# Reading an antibody interface with ribosomal protein uS15

The starting design is an antibody Fv that lies across the helices and C-terminal tail of small ribosomal subunit protein uS15.

Target: MSVTKEKIEELTKEFGENENNSGATETQIAIFTERIRNITSHLKQNKKDHSGRRGLVILVSKRRRLLDYLRKNNVDGYKNILEKLKIRK

Starting design: VH: QVQLVQSGAEVKKPGASVKVSCKAFGYSFTFYGIHWVRQAPGQGLEWVGWIDPKDGETNYAQKFQGRVTMTRDTSISTAYMELSRLRSDDTAVYYCARSEGGDEVFDIWGQGTMVTVSS VL: DIQMTQSPSSVSASVGDRVTIACRASESIVIFLNWYQQRPGKAPQLLIYAAVLLASGVPSRFSGSGSGTDFTLTINSLQPEDFATYYCQQGLDYPVTFGGGTKLEIK

Co-folded model of the target and the binder:
């Protein structure tokens, strides 16, 4: 599942303007979270979409790496992104 | 080294309460969720509940609602699970496990705490 | 609640064998299926998350497959240290639920 251009611009604006040098990472996490949610909803309805399933696995793996990077390099940014995107711990 | 260290074994009588501790080492305690999972002797794994160490938000399995309380003390990086009105079928090893955001993947587990409930 | 059903409940196999363990969810959990190994007297250890991704340090003889409701853990070329009970667990919704376990024994 793709994220709309308008949504990407919205997320880039919201997260890319934070006070530290991690804004690009936070923006990518936000975009991946949106994609994960969209694909998860889609796959609940469309079990035969094997390309979508593979894409979801890849996104989950990538977001986990970015969250790990953010946690190590910007503690406050990490806390903020979990709260704003409502990612359960 | 990242680890969760739990309090020692407990022997309790029916009707009593038990409080198990789980101390985190080697990572930022408030960054990960803490889940509690129990295992009766010779049986499988059963989820008890979860706590967010940052704000203390919890979610309990319905079976334990009203008997379990999960808390934490962030100043000592320690989570607690208290189970009240114990009965013999609460005899189990109780594990704490941490989860990372986005899904319920338990990558680090405590060593377990045996709670025996007998008259 | 999402019920997780494992089969078989136990399996006997020889070193070098290929072993397959099945896990079925009562409703779609998409890819949010994890596998754990528990050796006797020890805490469980994460093997696989997101149905197919190996956890750090897990040997490549372990693999996972499936999505939706039907999932499989495969151990290729069984080793003596693989004696354990294996649990699947869904991570989509609360309450978190586990399969009943599959005990792997050597012949």
């Amino acid at each position: 599942m793709s994220v709309t251009k308008e949504k990407i611009e919205e997320l880039t604006k919201e997260f890319g303007e934070n006070e530290n040098n991690s804004g690009a990472t936070e923006t990518q996490i936000a975009i991946f979270t949106e994609r994960i949610r969209n694909i998860t909803s889609h796959l609940k309805q469309n079990k035969k979409d094997h390309s979508g399933r593979r894409g979801l696995v890849i996104l989950v793996s990538k977001r986990r790496r970015l969250l790990d990077y953010l946690r190590k390099n910007n503690v406050d940014g990490y806390k903020n992104i979990l709260e704003k995107l409502k990612i359960r711990k | 080294q990242v680890q969760l260290v739990q309090s020692g074994a407990e022997v309790k009588k029916p009707g009593a309460s038990v409080k198990v501790s789980c101390k985190a080492f080697g990572y930022s305690f408030t960054f990960y969720g803490i889940h509690w999972v129990r295992q009766a002797p010779g049986q499988g794994l059963e989820w008890v509940g979860w706590i967010d160490p940052k704000d203390g938000e919890t979610n309990y399995a319905q079976k334990f609602q009203g008997r379990v309380t999960m808390t934490r003390d962030t100043s000592i990086s320690t989570a607690y699970m208290e189970l009240s009105r114990l009965r013999s079928d609460d005899t189990a090893v109780y594990y704490c496990a941490r989860s990372e955001g986005g899904d319920e993947v338990f990558d680090i587990w405590g060593q377990g705490t045996m709670v025996t409930v007998s008259s | 609640d999402i019920q997780m059903t494992q089969s078989p409940s136990s399996v006997s196999a020889s070193v070098g064998d290929r072993v397959t363990i099945a896990c079925r969810a009562s409703e779609s959990i998409v890819i949010f299926l994890n596998w754990y190994q528990q050796r006797p007297g020890k805490a469980p250890q994460l093997l696989i998350y997101a149905a197919v991704l190996l956890a750090s340090g897990v040997p490549s003889r372990f693999s996972g497959s499936g999505s939706g409701t039907d999932f499989t853990l495969t151990i290729n070329s069984l080793q003596p240290e693989d004696f354990a009970t294996y649990y699947c667990q869904q991570g989509l919704d609360y309450p978190v639920t586990f399969g009943g376990g599959t005990k792997l024994e050597i012949k």

Numbering runs sequentially along each chain, without an antibody numbering scheme. The light chain covers a helical patch around target Leu43, Leu56 and Val57. The heavy chain sets aromatic rings against target Arg71 and acidic side chains against Arg64, Arg71, Arg88 and Lys89. All structures and binding effects here are computed and would need confirming by experiment.

## Variant 1

Can heavy-chain Lys54→Ser with light-chain Tyr94→Phe be regarded as beneficial?

Result: Yes, the pair is predicted to help and becomes the current lead. Position 54 trades a salt bridge with target Glu83 for a hydrogen bond to Lys89. Phe94 rests on target Arg88 as tyrosine does, and heavy-chain Trp50 joins it. Neither change can be credited alone.

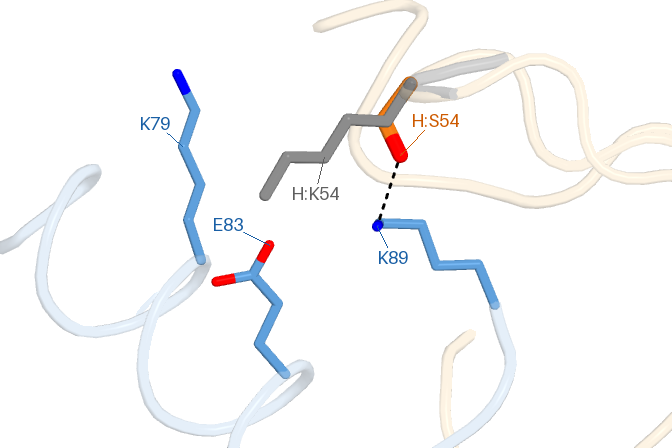
Heavy-chain Lys54→Ser, with the old side chain gray, the new one orange and target Lys79, Glu83 and Lys89 blue. Throughout, dashed lines are the polar contacts of just the one model drawn; a bond that most other predictions lack is treated as absent in the text.

## Variant 2

If the budget covers only improvements, does heavy-chain Gly102→Glu qualify?

Result: It doesn't; predicted binding is about flat, and the lead stands. Glutamate keeps the backbone hydrogen bond with target Arg88 and adds salt bridges to Arg37 and Arg63. The cost of shedding water or losing glycine's flexibility may offset these gains.

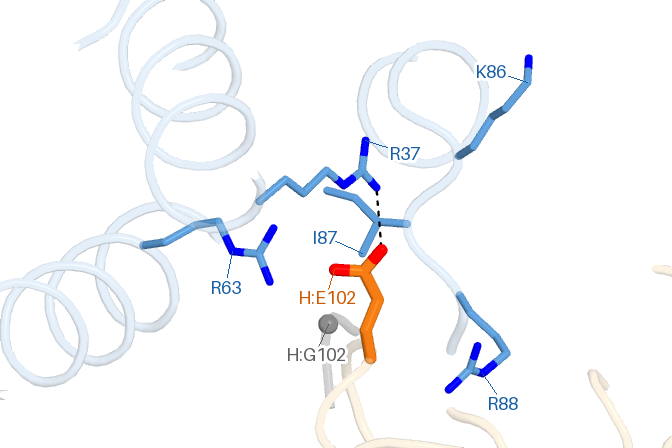
Heavy-chain Gly102→Glu with target Arg37, Arg63 and Arg88.

## Variant 3

Would light-chain Leu53→Tyr hurt the binder's grip?

Result: Yes, it is predicted to weaken binding greatly, so leucine stays. Tyrosine still touches target Val57, adds a hydrogen bond to its backbone and reaches Ser61. However, light-chain Phe32 loses contact with target Leu56, suggesting that the larger ring disturbs the neighboring fit.

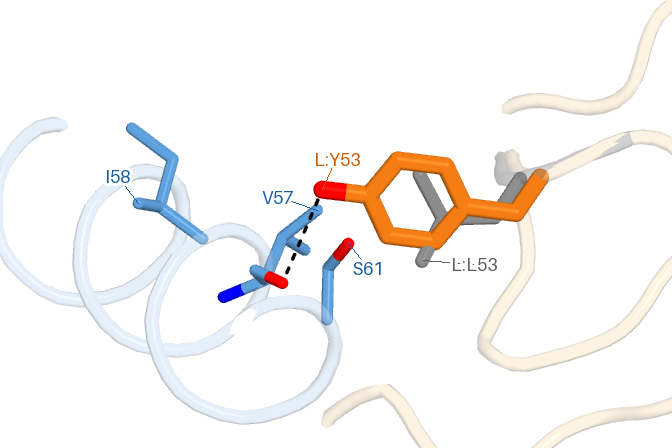
Light-chain Leu53→Tyr with target Val57, Ile58 and Ser61.

## Variant 4

How would binding shift with heavy-chain Asp52→Phe?

Result: It is expected to weaken sharply, and the change is dropped. Aspartate forms a salt bridge with target Lys89, which an uncharged ring cannot replace. That loss is a plausible cause, although the phenylalanine cannot be placed reliably.

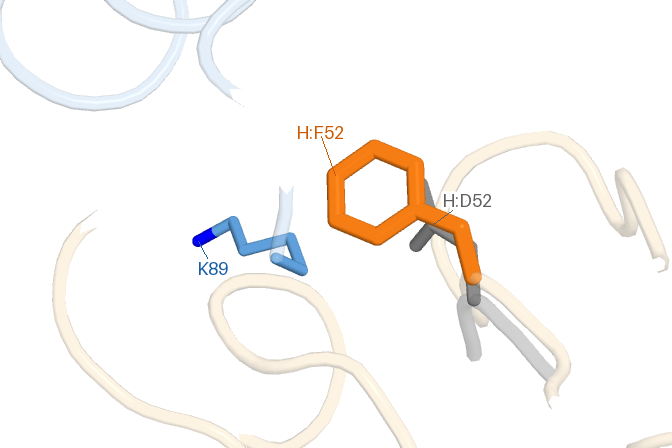
Heavy-chain Asp52→Phe with target Lys89.

## Variant 5

How would you describe the impact of heavy-chain Gly33→Gln?

Result: Strongly negative in the prediction, so glycine remains. Glycine only grazes target Lys89, and there may be no room for a longer side chain. Glutamine's position is too uncertain to confirm this.

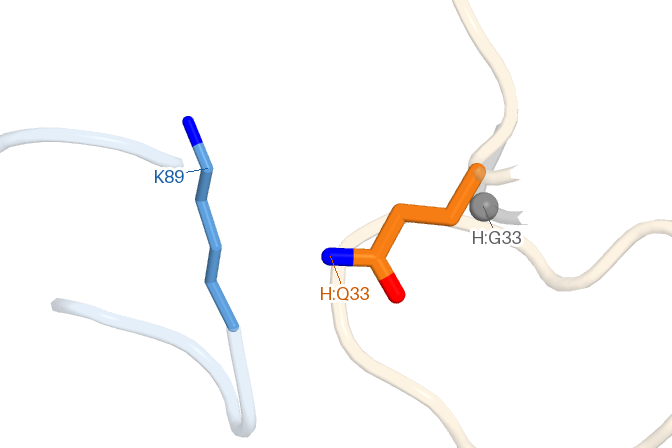
Heavy-chain Gly33→Gln with target Lys89.

## Variant 6

Can light-chain Tyr49→Phe be regarded as beneficial?

Result: No, it is predicted to be inconsequential, and tyrosine stays. Either ring at this framework position lies against target Arg64, so the hydroxyl seems dispensable in this lead. Light-chain Phe32 again loses target Leu56, so that loss alone is unlikely to explain variant 3.

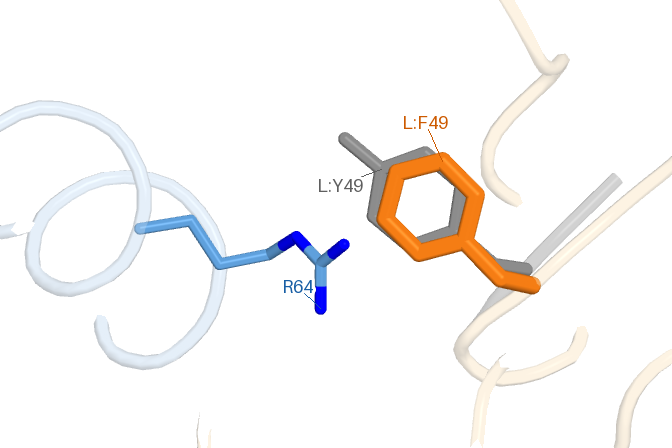
Light-chain Tyr49→Phe with target Arg64.

## Variant 7

Does heavy-chain Tyr32→Phe qualify for a budget reserved for improvements?

Result: It qualifies; predicted binding goes up, making this the current lead. The CDR-H1 ring keeps its contact with target Arg71 but gives up a hydrogen bond to it. Aromatic packing appears to be what matters, and the hydroxyl may not repay the cost of leaving water.

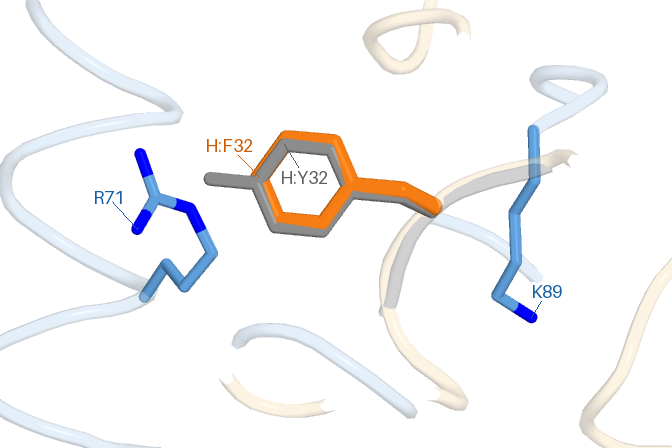
Heavy-chain Tyr32→Phe with target Arg71 and Lys89.

## Variant 8

Would heavy-chain Phe32→Glu hurt the binder's grip?

Result: Yes, modelled binding is far weaker, so phenylalanine is kept. Glutamate forms a salt bridge with target Arg71 and a hydrogen bond to Tyr78, but both this position and heavy-chain Phe31 stop packing against Arg71. Charge pairing seems a poor substitute for aromatic cover here.

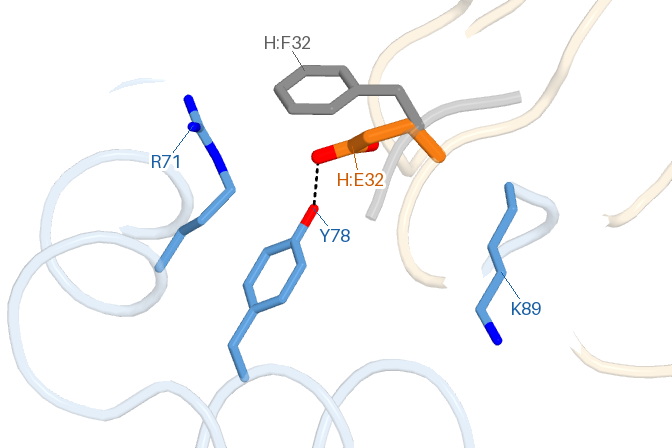
Heavy-chain Phe32→Glu with target Arg71 and Tyr78.

## Variant 9

How would binding shift with heavy-chain Gly102→Leu?

Result: It is predicted to weaken, and the lead stands. Leucine reaches target Leu67 and Ile87, but the backbone hydrogen bond with Arg88 disappears. The hydrophobic contacts apparently fail to compensate for this CDR-H3 anchor.

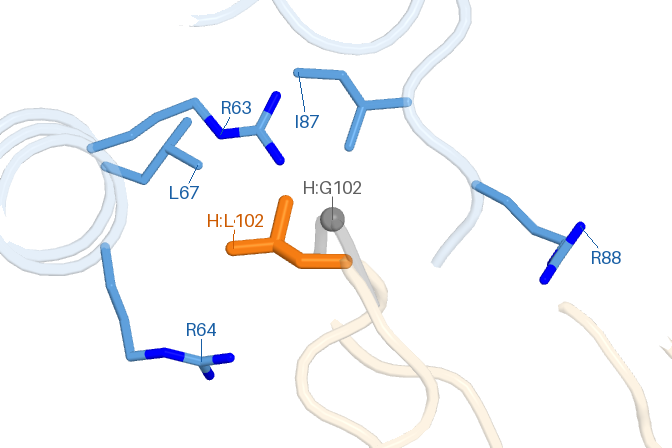
Heavy-chain Gly102→Leu with target Leu67, Ile87 and Arg88.

## Variant 10

How would you describe the impact of heavy-chain Ser99→Leu?

Result: Negative, by prediction, so serine stays. Its hydrogen bond to the target's Lys89 backbone gives way to packing against Arg88 and Lys89. Other CDR-H3 contacts appear, but target Arg88 loses heavy-chain Trp50 and its backbone bond with heavy-chain Gly102. A small polar residue probably seats the target's tail better.

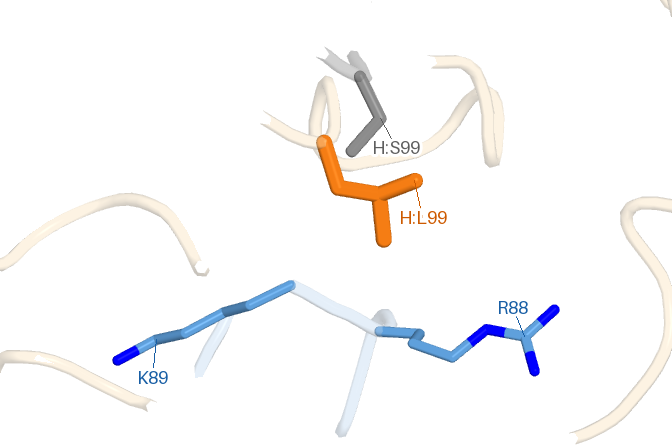
Heavy-chain Ser99→Leu with target Arg88 and Lys89.

## Variant 11

Can heavy-chain Gly102→Gln with heavy-chain Asp103→Gln be regarded as beneficial?

Result: No, the pair is computed to be detrimental and is dropped. Gln102 keeps the backbone bond with target Arg88 and adds contact with Ile87. Position 103 stays peripheral, brushing target Val60 and Arg63 instead of Val60 and Arg64. These contacts neither explain the decline nor single out either change.

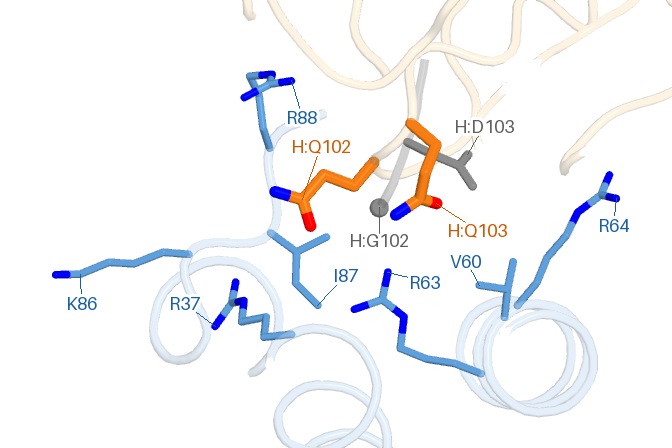
Heavy-chain Gly102→Gln and Asp103→Gln with target Val60, Arg63, Arg64, Ile87 and Arg88.

## Variant 12

With funds only for improvements, does heavy-chain Gly102→Asp qualify?

Result: It doesn't; computed binding is roughly level, so glycine stays. Aspartate preserves the backbone bond with target Arg88, adds a salt bridge to Arg63 and leans on Ile87 and Arg88. As in variant 2, extra charge pairing brings no clear predicted gain.

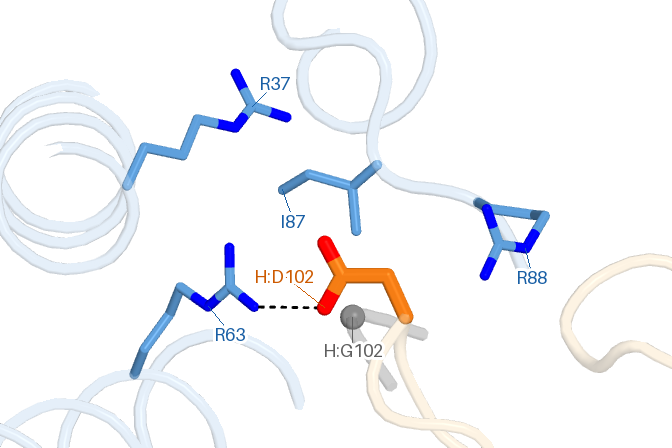
Heavy-chain Gly102→Asp with target Arg63, Ile87 and Arg88.

## Variant 13

Would heavy-chain Gly101→Asp hurt the binder's grip?

Result: Yes, it is expected to weaken binding and is set aside. Glycine skims target Leu67 and the tail. Aspartate pairs with target Arg71 and hydrogen-bonds to Tyr78 while pressing against Leu67, Tyr78 and Leu82. Placing a charge in such hydrophobic surroundings may cost more than those bonds return.

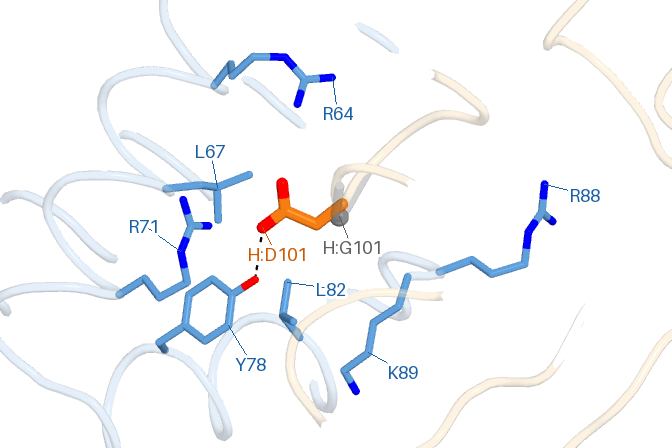
Heavy-chain Gly101→Asp with target Leu67, Arg71, Tyr78 and Leu82.

## Variant 14

How would binding shift with heavy-chain Asp103→Leu?

Result: It is predicted to strengthen, and this becomes the current lead. Aspartate scarcely meets target Val60 and Arg64, whereas leucine settles against Arg64, plausibly using the arginine's hydrocarbon stem. Hydrogen bonds also appear from the heavy-chain Gly102 backbone to target Arg63 and from light-chain Tyr49 to target Arg64.

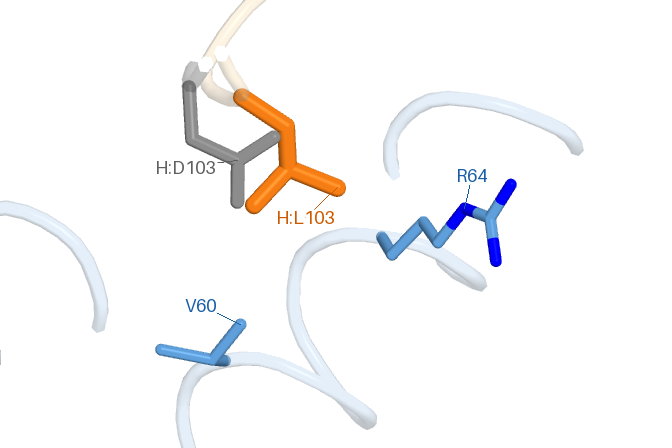
Heavy-chain Asp103→Leu with target Val60 and Arg64.

## Variant 15

How would you describe the impact of heavy-chain Gly102→Glu, now beside Leu103?

Result: Negative in the prediction, so the lead stands. Glutamate bridges to target Arg37 and Arg63 and touches Ile87, but the backbone bonds with Arg63 and Arg88 vanish, and heavy-chain Leu103 loses target Arg64. The same change is neutral in variant 2, so its effect seems to depend on the surrounding residues.

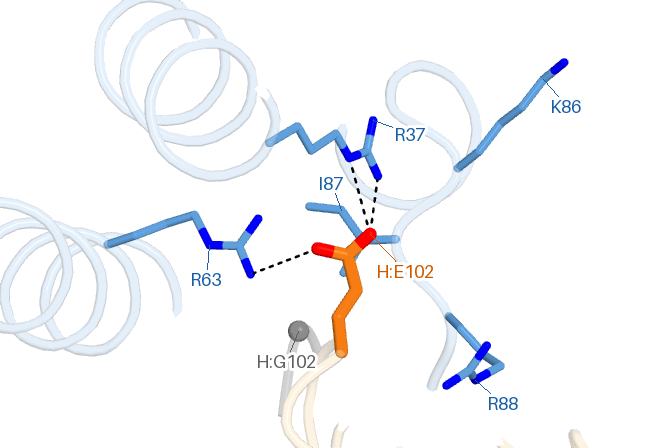
Heavy-chain Gly102→Glu with target Arg37, Arg63, Ile87 and Arg88.

## The final design

Variant 14 is the best overall, carrying heavy-chain Tyr32→Phe, Lys54→Ser and Asp103→Leu with light-chain Tyr94→Phe. It is predicted to bind far better than the start, with moderate confidence in the modelled interface.

Final design: VH: QVQLVQSGAEVKKPGASVKVSCKAFGYSFTFFGIHWVRQAPGQGLEWVGWIDPSDGETNYAQKFQGRVTMTRDTSISTAYMELSRLRSDDTAVYYCARSEGGLEVFDIWGQGTMVTVSS VL: DIQMTQSPSSVSASVGDRVTIACRASESIVIFLNWYQQRPGKAPQLLIYAAVLLASGVPSRFSGSGSGTDFTLTINSLQPEDFATYYCQQGLDFPVTFGGGTKLEIK

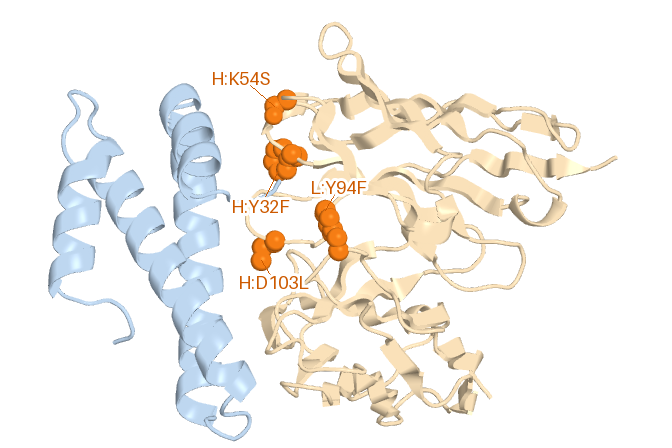
The final complex, with the target pale blue, the binder pale orange and side chains that differ from the start as orange spheres.

## What this target wants

Although the site is rich in positive charge, the predictions favor nonpolar packing against its arginines: heavy-chain Phe31 and Phe32 on target Arg71, and heavy-chain Leu103 on target Arg64. The favored design also retains salt bridges from heavy-chain Asp52, Glu100 and Glu104 to target Lys89, Arg64 and Arg88 respectively, though only Asp52 is tested.

Near the target's tail, the predictions favor small residues: heavy-chain Gly33, Gly101 and Gly102, with Ser99 as a hydrogen-bond partner. On the helical patch, light-chain Val30, Ile31, Phe32, Val52 and Leu53 supply hydrophobic contact, with leucine preferred to tyrosine at 53. The predictions argue against crowding the tail, sacrificing its backbone hydrogen bonds, or adding an acid merely because an arginine is close.